The site on UPF0598 protein F59C6.12, from Rhabditomorpha, posed a mixed chemical problem. Aromatic rings and a methionine lay among aspartates, arginines and exposed backbone, so a partner had to cover greasy surface while compensating any polar groups it took away from water. The starting binder was a 68-residue miniprotein. All structures and binding effects described here were computed, and none was measured.

Target sequence: MILTFARSLYTQGQYNGKIREYFYYVSHNGFLFLDDSRMKNFTAAYKDIQFLNFFYRKIKENKTGRYEDTFPWVSLCGIERNFLRCDDTPLVYTELDSTEKELRIGQSTIYHSFQPSSLSMNSSGRVYHKCPIGGKALVADKLTDKLYRRFRFDDDGVPVGFQCGEQIIELKK

Starting binder: MALDENNLGKYMKATVFEQNGKYYIFIRNTDGGRSIRIPAFQALSEEQAEEVLAEYREVAARVDAERR

A model of the two together, with the target as the first chain:
């Protein structure tokens, strides 16, 4: 009953020929869950680094002909097809390292270069950074909170710059 | 006002700061696994910022009462 809506669409571990199909969800805070998990909290989130690194490295757009409307992304793991839907973006930046050179993806050990000029903010205050998957990736709430005061806004409240040390980096757009 | 990160309730926080005489308020959930989309508020006067914070403290109280 708790997962009735998600269960009506699929069964975890179902077969399509020789392929095993699994269904995942990534939250706005970058935690990865089975899509039908009853609880989507820290305890239920996947934490195994080897799995997370493999999963995130294999994400691409779902062009399989299956579940494309509800699971726009897929991670292909041999004979396993891991469908993925997300709150916002499939990759989520969760931490900026102490040198401010790299952004951590989810709870993995995969990092992307930090490019402050590619930071943007939507009308609801969510922050994004460029990403090779999907064009951009959400910055998770805890990291965004540390970044908010470094944005520079014009007279209309539009973000136009980002402070890096004593310099203000102009935001692209 | 002395504006900084504010815990509005168990599941909501606000980041509030001033820049060039305007106040910026960003409200987010703190529930790591639950997705809540909360609008940002920006370019407000101090009085307007205080009114927004008061409103969202009431919202946070309702969220705390309704959480499962």
């Amino acid at each position: 009953m708790i997962l009735t809506f998600a269960r009506s669409l699929y069964t975890q571990g179902q077969y399509n020929g020789k392929i095993r199909e699994y269904f995942y969800y990534v939250s706005h805070n970058g935690f990865l869950f089975l899509d039908d998990s009853r609880m989507k909290n820290f305890t239920a989130a996947y934490k195994d680094i080897q799995f997370l690194n493999f999963f995130y490295r294999k994400i691409k757009e779902n062009k399989t002909g299956r579940y494309e409307d509800t699971f726009p992304w897929v991670s292909l793991c041999g004979i396993e097809r891991n469908f993925l839907r997300c709150d916002d973006t499939p990759l989520v930046y969760t931490e900026l390292d102490s040198t401010e050179k790299e952004l951590r993806i989810g709870q993995s050990t995969i990092y992307h270069s930090f490019q402050p000029s590619s930071l943007s903010m939507n009308s609801s205050g969510r922050v994004y950074h460029k990403c090779p998957i999907g064009g951009k990736a959400l910055v998770a709430d805890k990291l965004t909170d540390k970044l908010y005061r470094r944005f520079r806004f014009d007279d209309d409240g539009v973000p136009v710059g980002f402070q890096c040390g004593e310099q203000i980096i102009e935001l692209k757009k | 006002m002395a504006l900084d990160e504010n815990n509005l309730g168990k599941y909501m926080k606000a980041t509030v700061f001033e820049q060039n005489g305007k106040y910026y308020i960003f409200i987010r959930n703190t529930d790591g696994g639950r997705s809540i989309r909360i609008p940002a508020f920006q370019a407000l006067s101090e009085e307007q910022a205080e009114e927004v914070l008061a409103e969202y403290r009431e919202v946070a109280a309702r969220v705390d009462a309704e959480r499962r």

Each design was made from the best one so far, called the parent, and compared with it. All substitutions were in the binder.

## Design 1: F26M

In terms of predicted binding, F26M was a large step backward from the parent. Phe26, on the binder's second strand, had rested against target Met121, Gly125 and Tyr148. With methionine, the binder could not be placed reliably, which suggests that a flexible hydrophobic chain was no substitute for the flat ring.

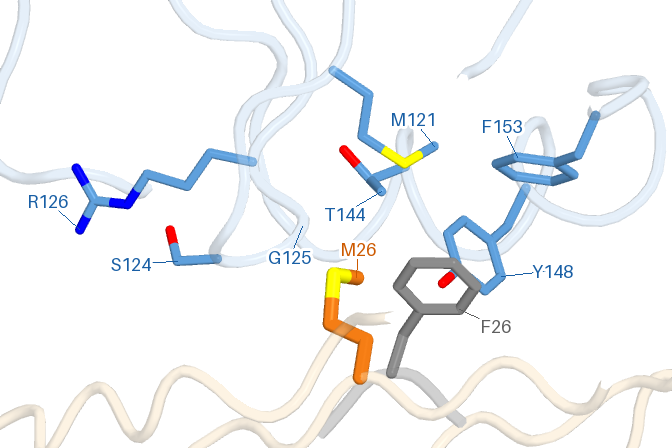
F26M near target Met121, Gly125 and Tyr148, with the old side chain gray, the new one orange and target residues blue. Dashes in these pictures mark polar contacts in a single prediction; the text counts only contacts that most of the models share.

## Design 2: D4T+F17A

For this binder, D4T+F17A was predicted to hinder binding severely. Loop residue Asp4 had formed a salt bridge with target Arg149, while Phe17, on the first strand, lay against target Tyr148, Arg149 and Phe153. No credible complex emerged. Charge and ring were removed together, so their costs could not be separated.

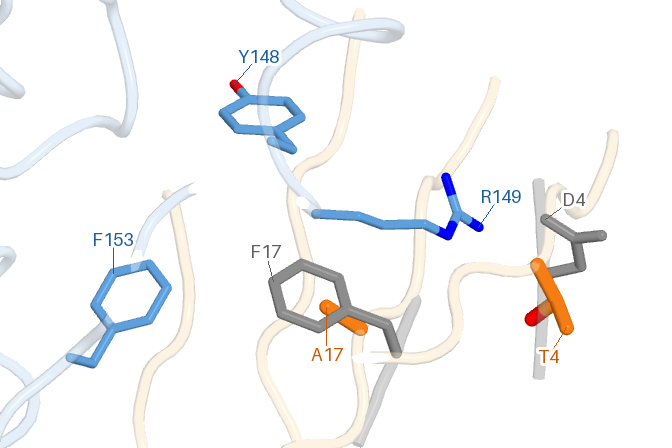
D4T+F17A laid onto the parent's pose, beside target Tyr148, Arg149 and Phe153.

## Design 3: F17W

The prediction classed F17W as strongly affinity-reducing. Tryptophan kept position 17 aromatic, yet the binding mode became uncertain. Its larger ring probably did not fit where phenylalanine had met target Tyr148, Arg149 and Phe153.

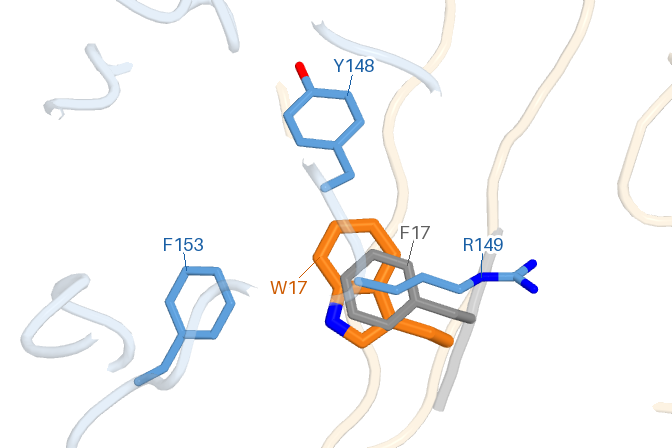
F17W beside target Tyr148, Arg149 and Phe153.

## Design 4: E5D

In modelled binding, E5D was an improvement over the parent and was carried forward. Neither glutamate nor the shorter aspartate held a steady contact from this loop position. Elsewhere, binder Ser35 gained a hydrogen bond to target Arg126, binder Arg37 a salt bridge to target Asp88, and binder Ala40 a main-chain hydrogen bond with target Ser123. The contacts did not reveal how the substitution produced these changes.

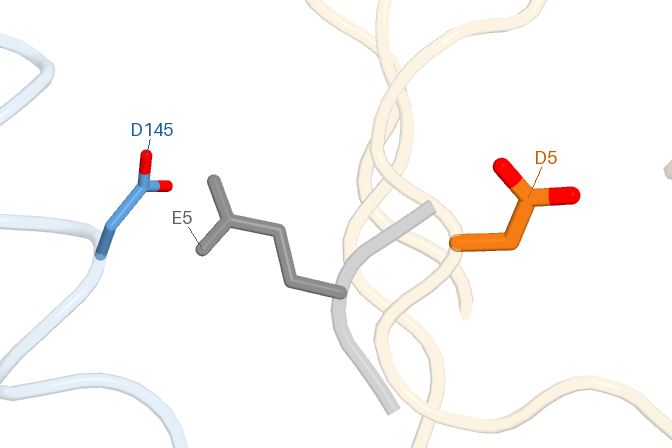
E5D shown with target Asp145.

## Design 5: F26D

F26D was expected to hinder binding greatly. In the new parent, Phe26 touched target Phe153 as well as Met121, Gly125 and Tyr148. Aspartate left no dependable placement, presumably because it removed that packing and brought a charge to a largely nonpolar patch.

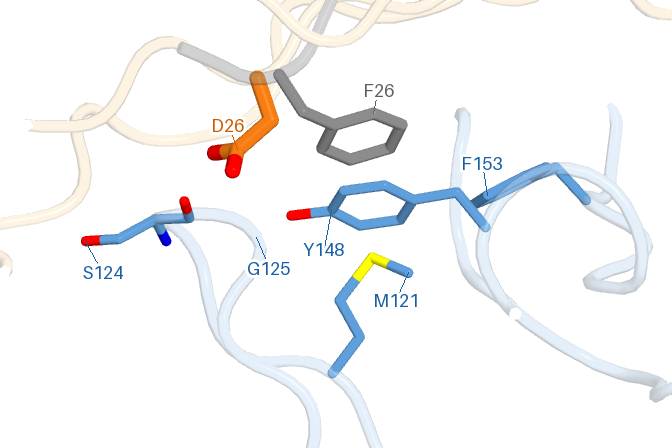
F26D laid onto the parent's pose, near target Met121, Gly125, Tyr148 and Phe153.

## Design 6: F26D+A40E

F26D+A40E was computed to be strongly affinity-reducing. Besides removing the Phe26 ring, it altered the loop alanine whose backbone bonded to target Ser123. Again no convincing complex formed. Since F26D alone had done the same, this said little about Glu40.

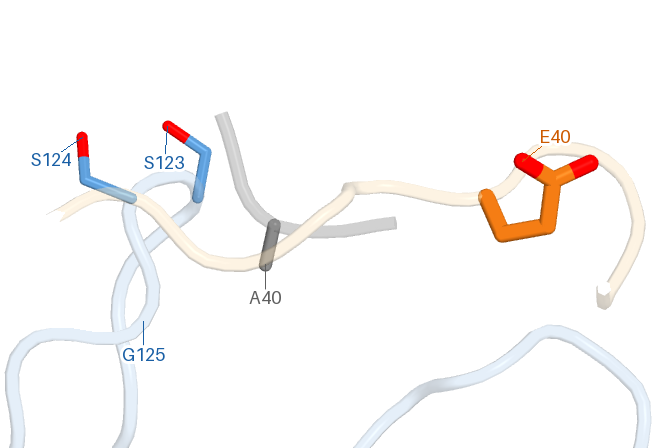
A40E laid onto the parent's pose, beside target Ser123, Ser124 and Gly125.

## Design 7: Y24F+Q42L

In predicted binding, Y24F+Q42L improved on the parent and replaced it. On the second strand, Phe24 kept the tyrosine's contact with target Phe153. On the fourth, Leu42 traded glutamine's hydrogen bond to the backbone of target Asp155 for packing against target Gly157. Binder Gln19 also settled against target Phe153, while binder Thr15, Ser35 and Arg37 lost polar links to target Asp145, Asp87 and Asp88, respectively. Better nonpolar coverage may have outweighed those losses, but neither substitution was tested alone.

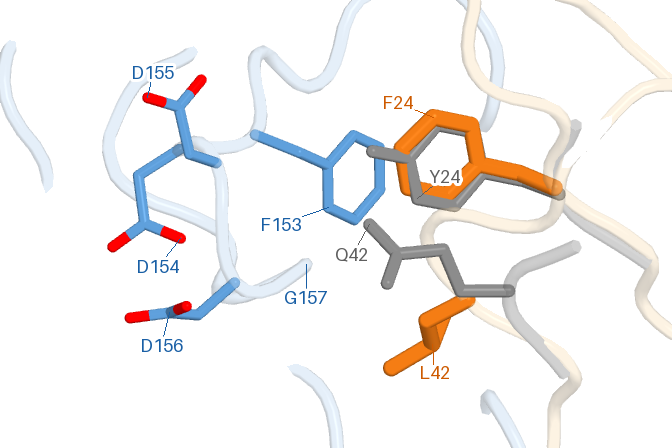
Y24F+Q42L beside target Phe153, Asp155 and Gly157.

## Design 8: P39R

For this binder, P39R was predicted to hinder binding. The loop proline had only grazed target Ser123 and Ser124, and arginine merely brushed the latter. Although binder Ile38 gained packing on target Gly125 and Arg126, binder Ala40 lost its backbone bond to target Ser123, and binder Arg28 its packing on target Asp141. Proline may have served by shaping the loop.

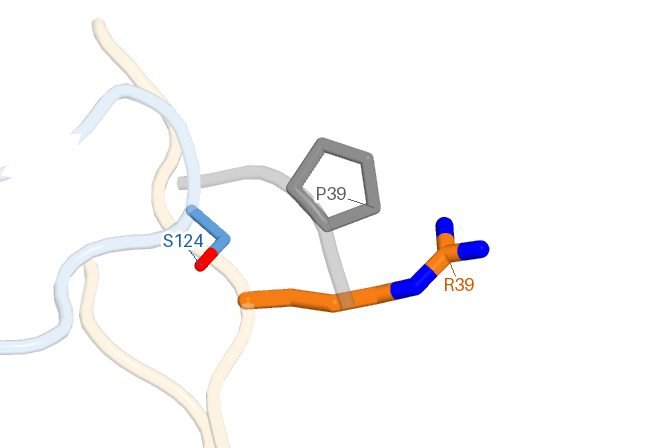
P39R near target Ser124, with the parent laid onto the new pose.

## Design 9: G33P

G33P came out roughly affinity-neutral in the prediction and was not kept. The loop glycine had skimmed target His28, whereas proline leaned on target Lys40, and binder Arg37 gained a hydrogen bond to the backbone of target Asp87. These added contacts brought no evident advantage.

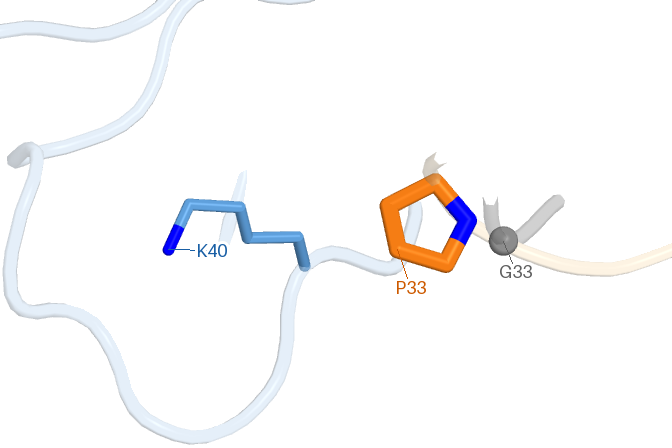
G33P beside target Lys40.

## Design 10: R28H

In terms of computed binding, R28H was a major step backward. Arg28, on the second strand, had lain against target Asp141 and formed a salt bridge with target Asp145. Histidine hydrogen-bonded to Asp145 and touched target Tyr148, but being shorter and mostly neutral, it probably matched this acidic helix less well.

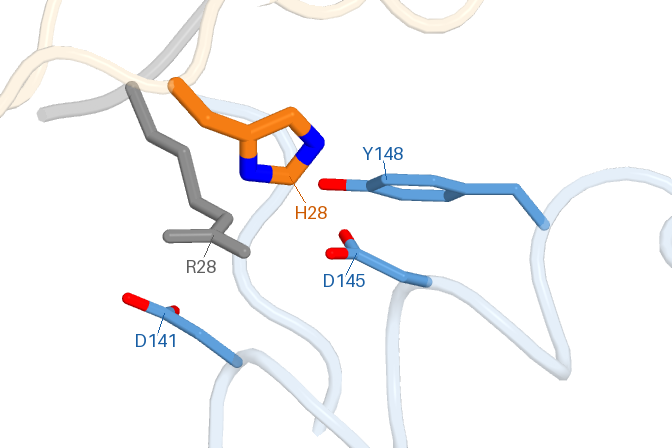
R28H with target Asp141, Asp145 and Tyr148.

## Design 11: F17D+R28Y

F17D+R28Y was predicted to hinder binding badly. It removed both the ring that met target Tyr148, Arg149 and Phe153 and the positive charge that paired with target Asp145. The binder had no well-defined position afterward, and either change could have been responsible.

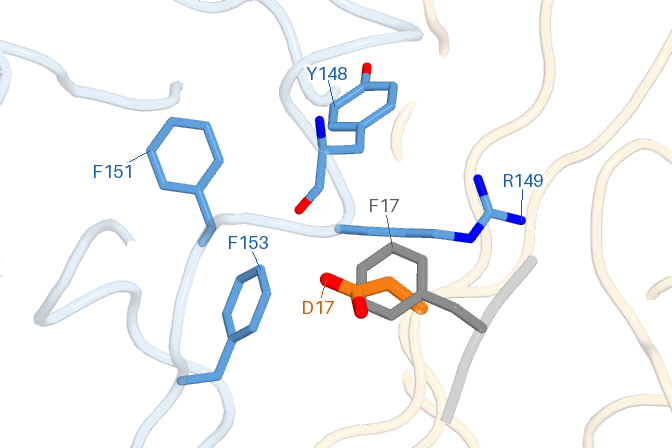
F17D laid onto the parent's pose, near target Tyr148, Arg149 and Phe153.

## Design 12: Q19V+R34K

The prediction marked Q19V+R34K as strongly affinity-reducing. Gln19, on the first strand, had hydrogen-bonded to the backbone of target Phe151 and Phe153 and rested on target Arg152 and Phe153. Valine, short and lacking an amide, held no lasting contact. In the loop, Lys34 only grazed target His28, as arginine had, so Q19V was the likelier cause, though it was not isolated.

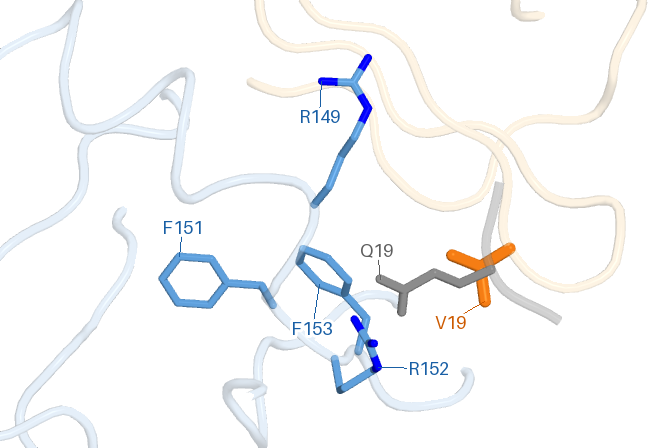
Q19V beside target Phe151, Arg152 and Phe153.

## Design 13: R28L+P39V

In modelled binding, R28L+P39V fell far behind the parent. Leu28 touched target Asp145 but could not form the salt bridge, and Val39 lost proline's light contact with target Ser123 and Ser124. The whole binder shifted, separating its Ala40 from target Ser123 and its Leu42 from target Gly157. Lost charge pairing and an altered loop may both have contributed.

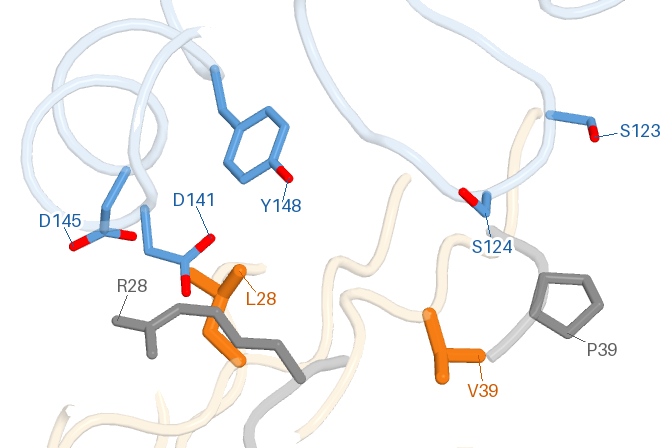
R28L+P39V with target Ser123, Ser124, Asp141 and Asp145.

## Design 14: F26M

F26M, tried now on the current parent, was again expected to hinder binding severely. Replacing the ring that met target Met121, Gly125 and Tyr148 left no trustworthy complex. The substitutions carried forward had apparently not eased the dependence on Phe26.

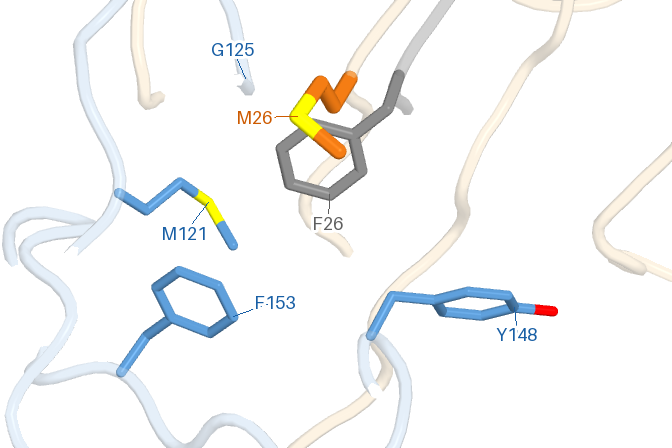
F26M near target Met121, Gly125, Tyr148 and Phe153.

## Design 15: R28S

R28S was computed to be affinity-reducing. Serine kept neither of arginine's contacts with target Asp141 and Asp145, and binder Gln19 lost its packing on target Phe153. The penalty was milder than with histidine, so lost charge was probably not the whole story: a small side chain may simply have been easier to accommodate.

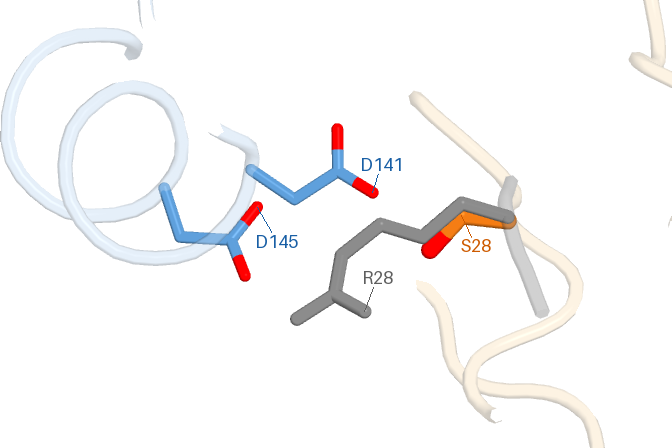
R28S with target Asp141 and Asp145.

## Design 16: Q19W+G32E

In terms of predicted binding, Q19W+G32E was a large step backward. Trp19 still lay against target Arg152 and Phe153 but lost glutamine's hydrogen bonds to the target backbone. Where the loop glycine had just brushed target Lys40, Glu32 hydrogen-bonded to target Ser27 and Asn29 and packed against target Asn29, Phe31 and Phe33. Perhaps these gains could not repay the lost amide, or replacing glycine carried its own cost.

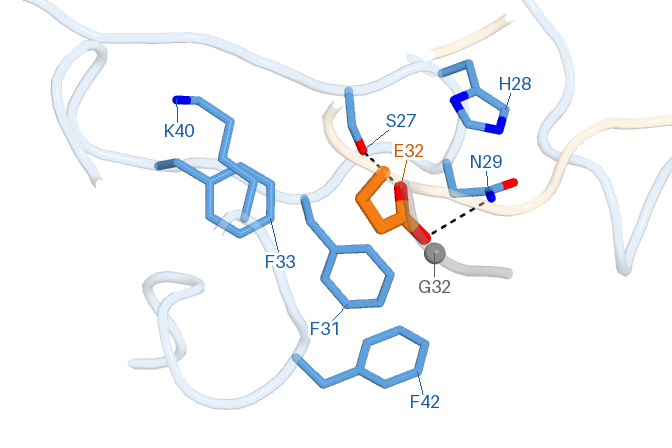
G32E among target Ser27, Asn29, Phe31, Phe33 and Lys40.

## Design 17: A40T

For this binder, A40T was predicted to hinder binding greatly. Alanine had paired backbone to backbone with target Ser123. Threonine still hydrogen-bonded to that residue's backbone and also touched target Ser124, but the main-chain pairing was gone. Its branched side chain may have disturbed a close fit, though the contacts hardly explained so large a loss.

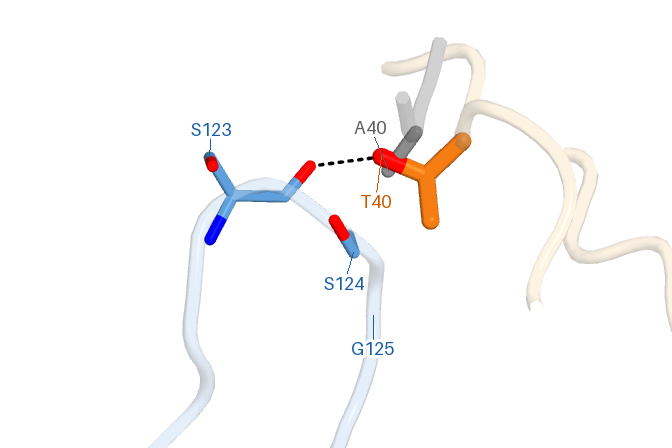
A40T beside target Ser123, Ser124 and Gly125.

## The best design

Design 7, carrying E5D+Y24F+Q42L, was the best overall, with predicted binding far better than that of the starting binder. In its confidently modelled complex, binder Asp5 formed a salt bridge with target Arg149, a contact not seen when E5D was introduced.

Final binder: MALDDNNLGKYMKATVFEQNGKYFIFIRNTDGGRSIRIPAFLALSEEQAEEVLAEYREVAARVDAERR

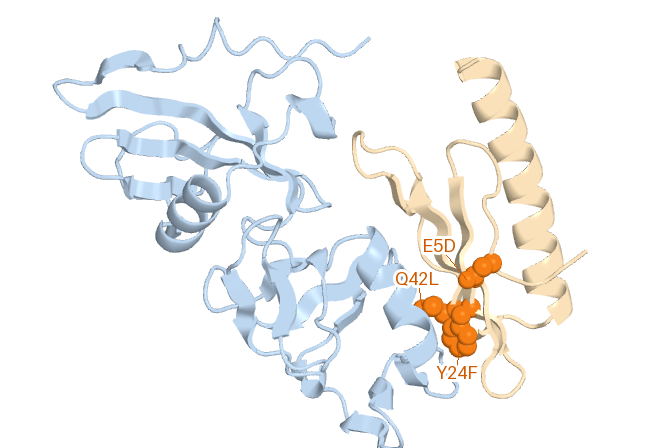
The final complex, with the target pale blue, the binder pale orange and the E5D+Y24F+Q42L side chains as orange spheres.

## What this target wants

The predictions favored a core of phenylalanines at binder positions 17 and 26, together covering target Met121, Gly125, Tyr148, Arg149 and Phe153. Around it, they favored glutamine at 19 to bond with the target backbone and arginine at 28 to pair with target Asp145. Binder Phe24 and Leu42 were preferred as a pair near target Phe153 and Gly157, as was aspartate at binder position 5. Binder Pro39 and Ala40 were best left in place beside the target's Ser123 loop.

They argued against methionine or aspartate at binder position 26, tryptophan at 17, loss of the arginine at 28, and threonine at 40. Designs that replaced Gln19 or removed the Phe17 ring also fared poorly, though always alongside another substitution. New peripheral contacts were no sure route to better predicted binding, especially when existing backbone hydrogen bonds were lost with them.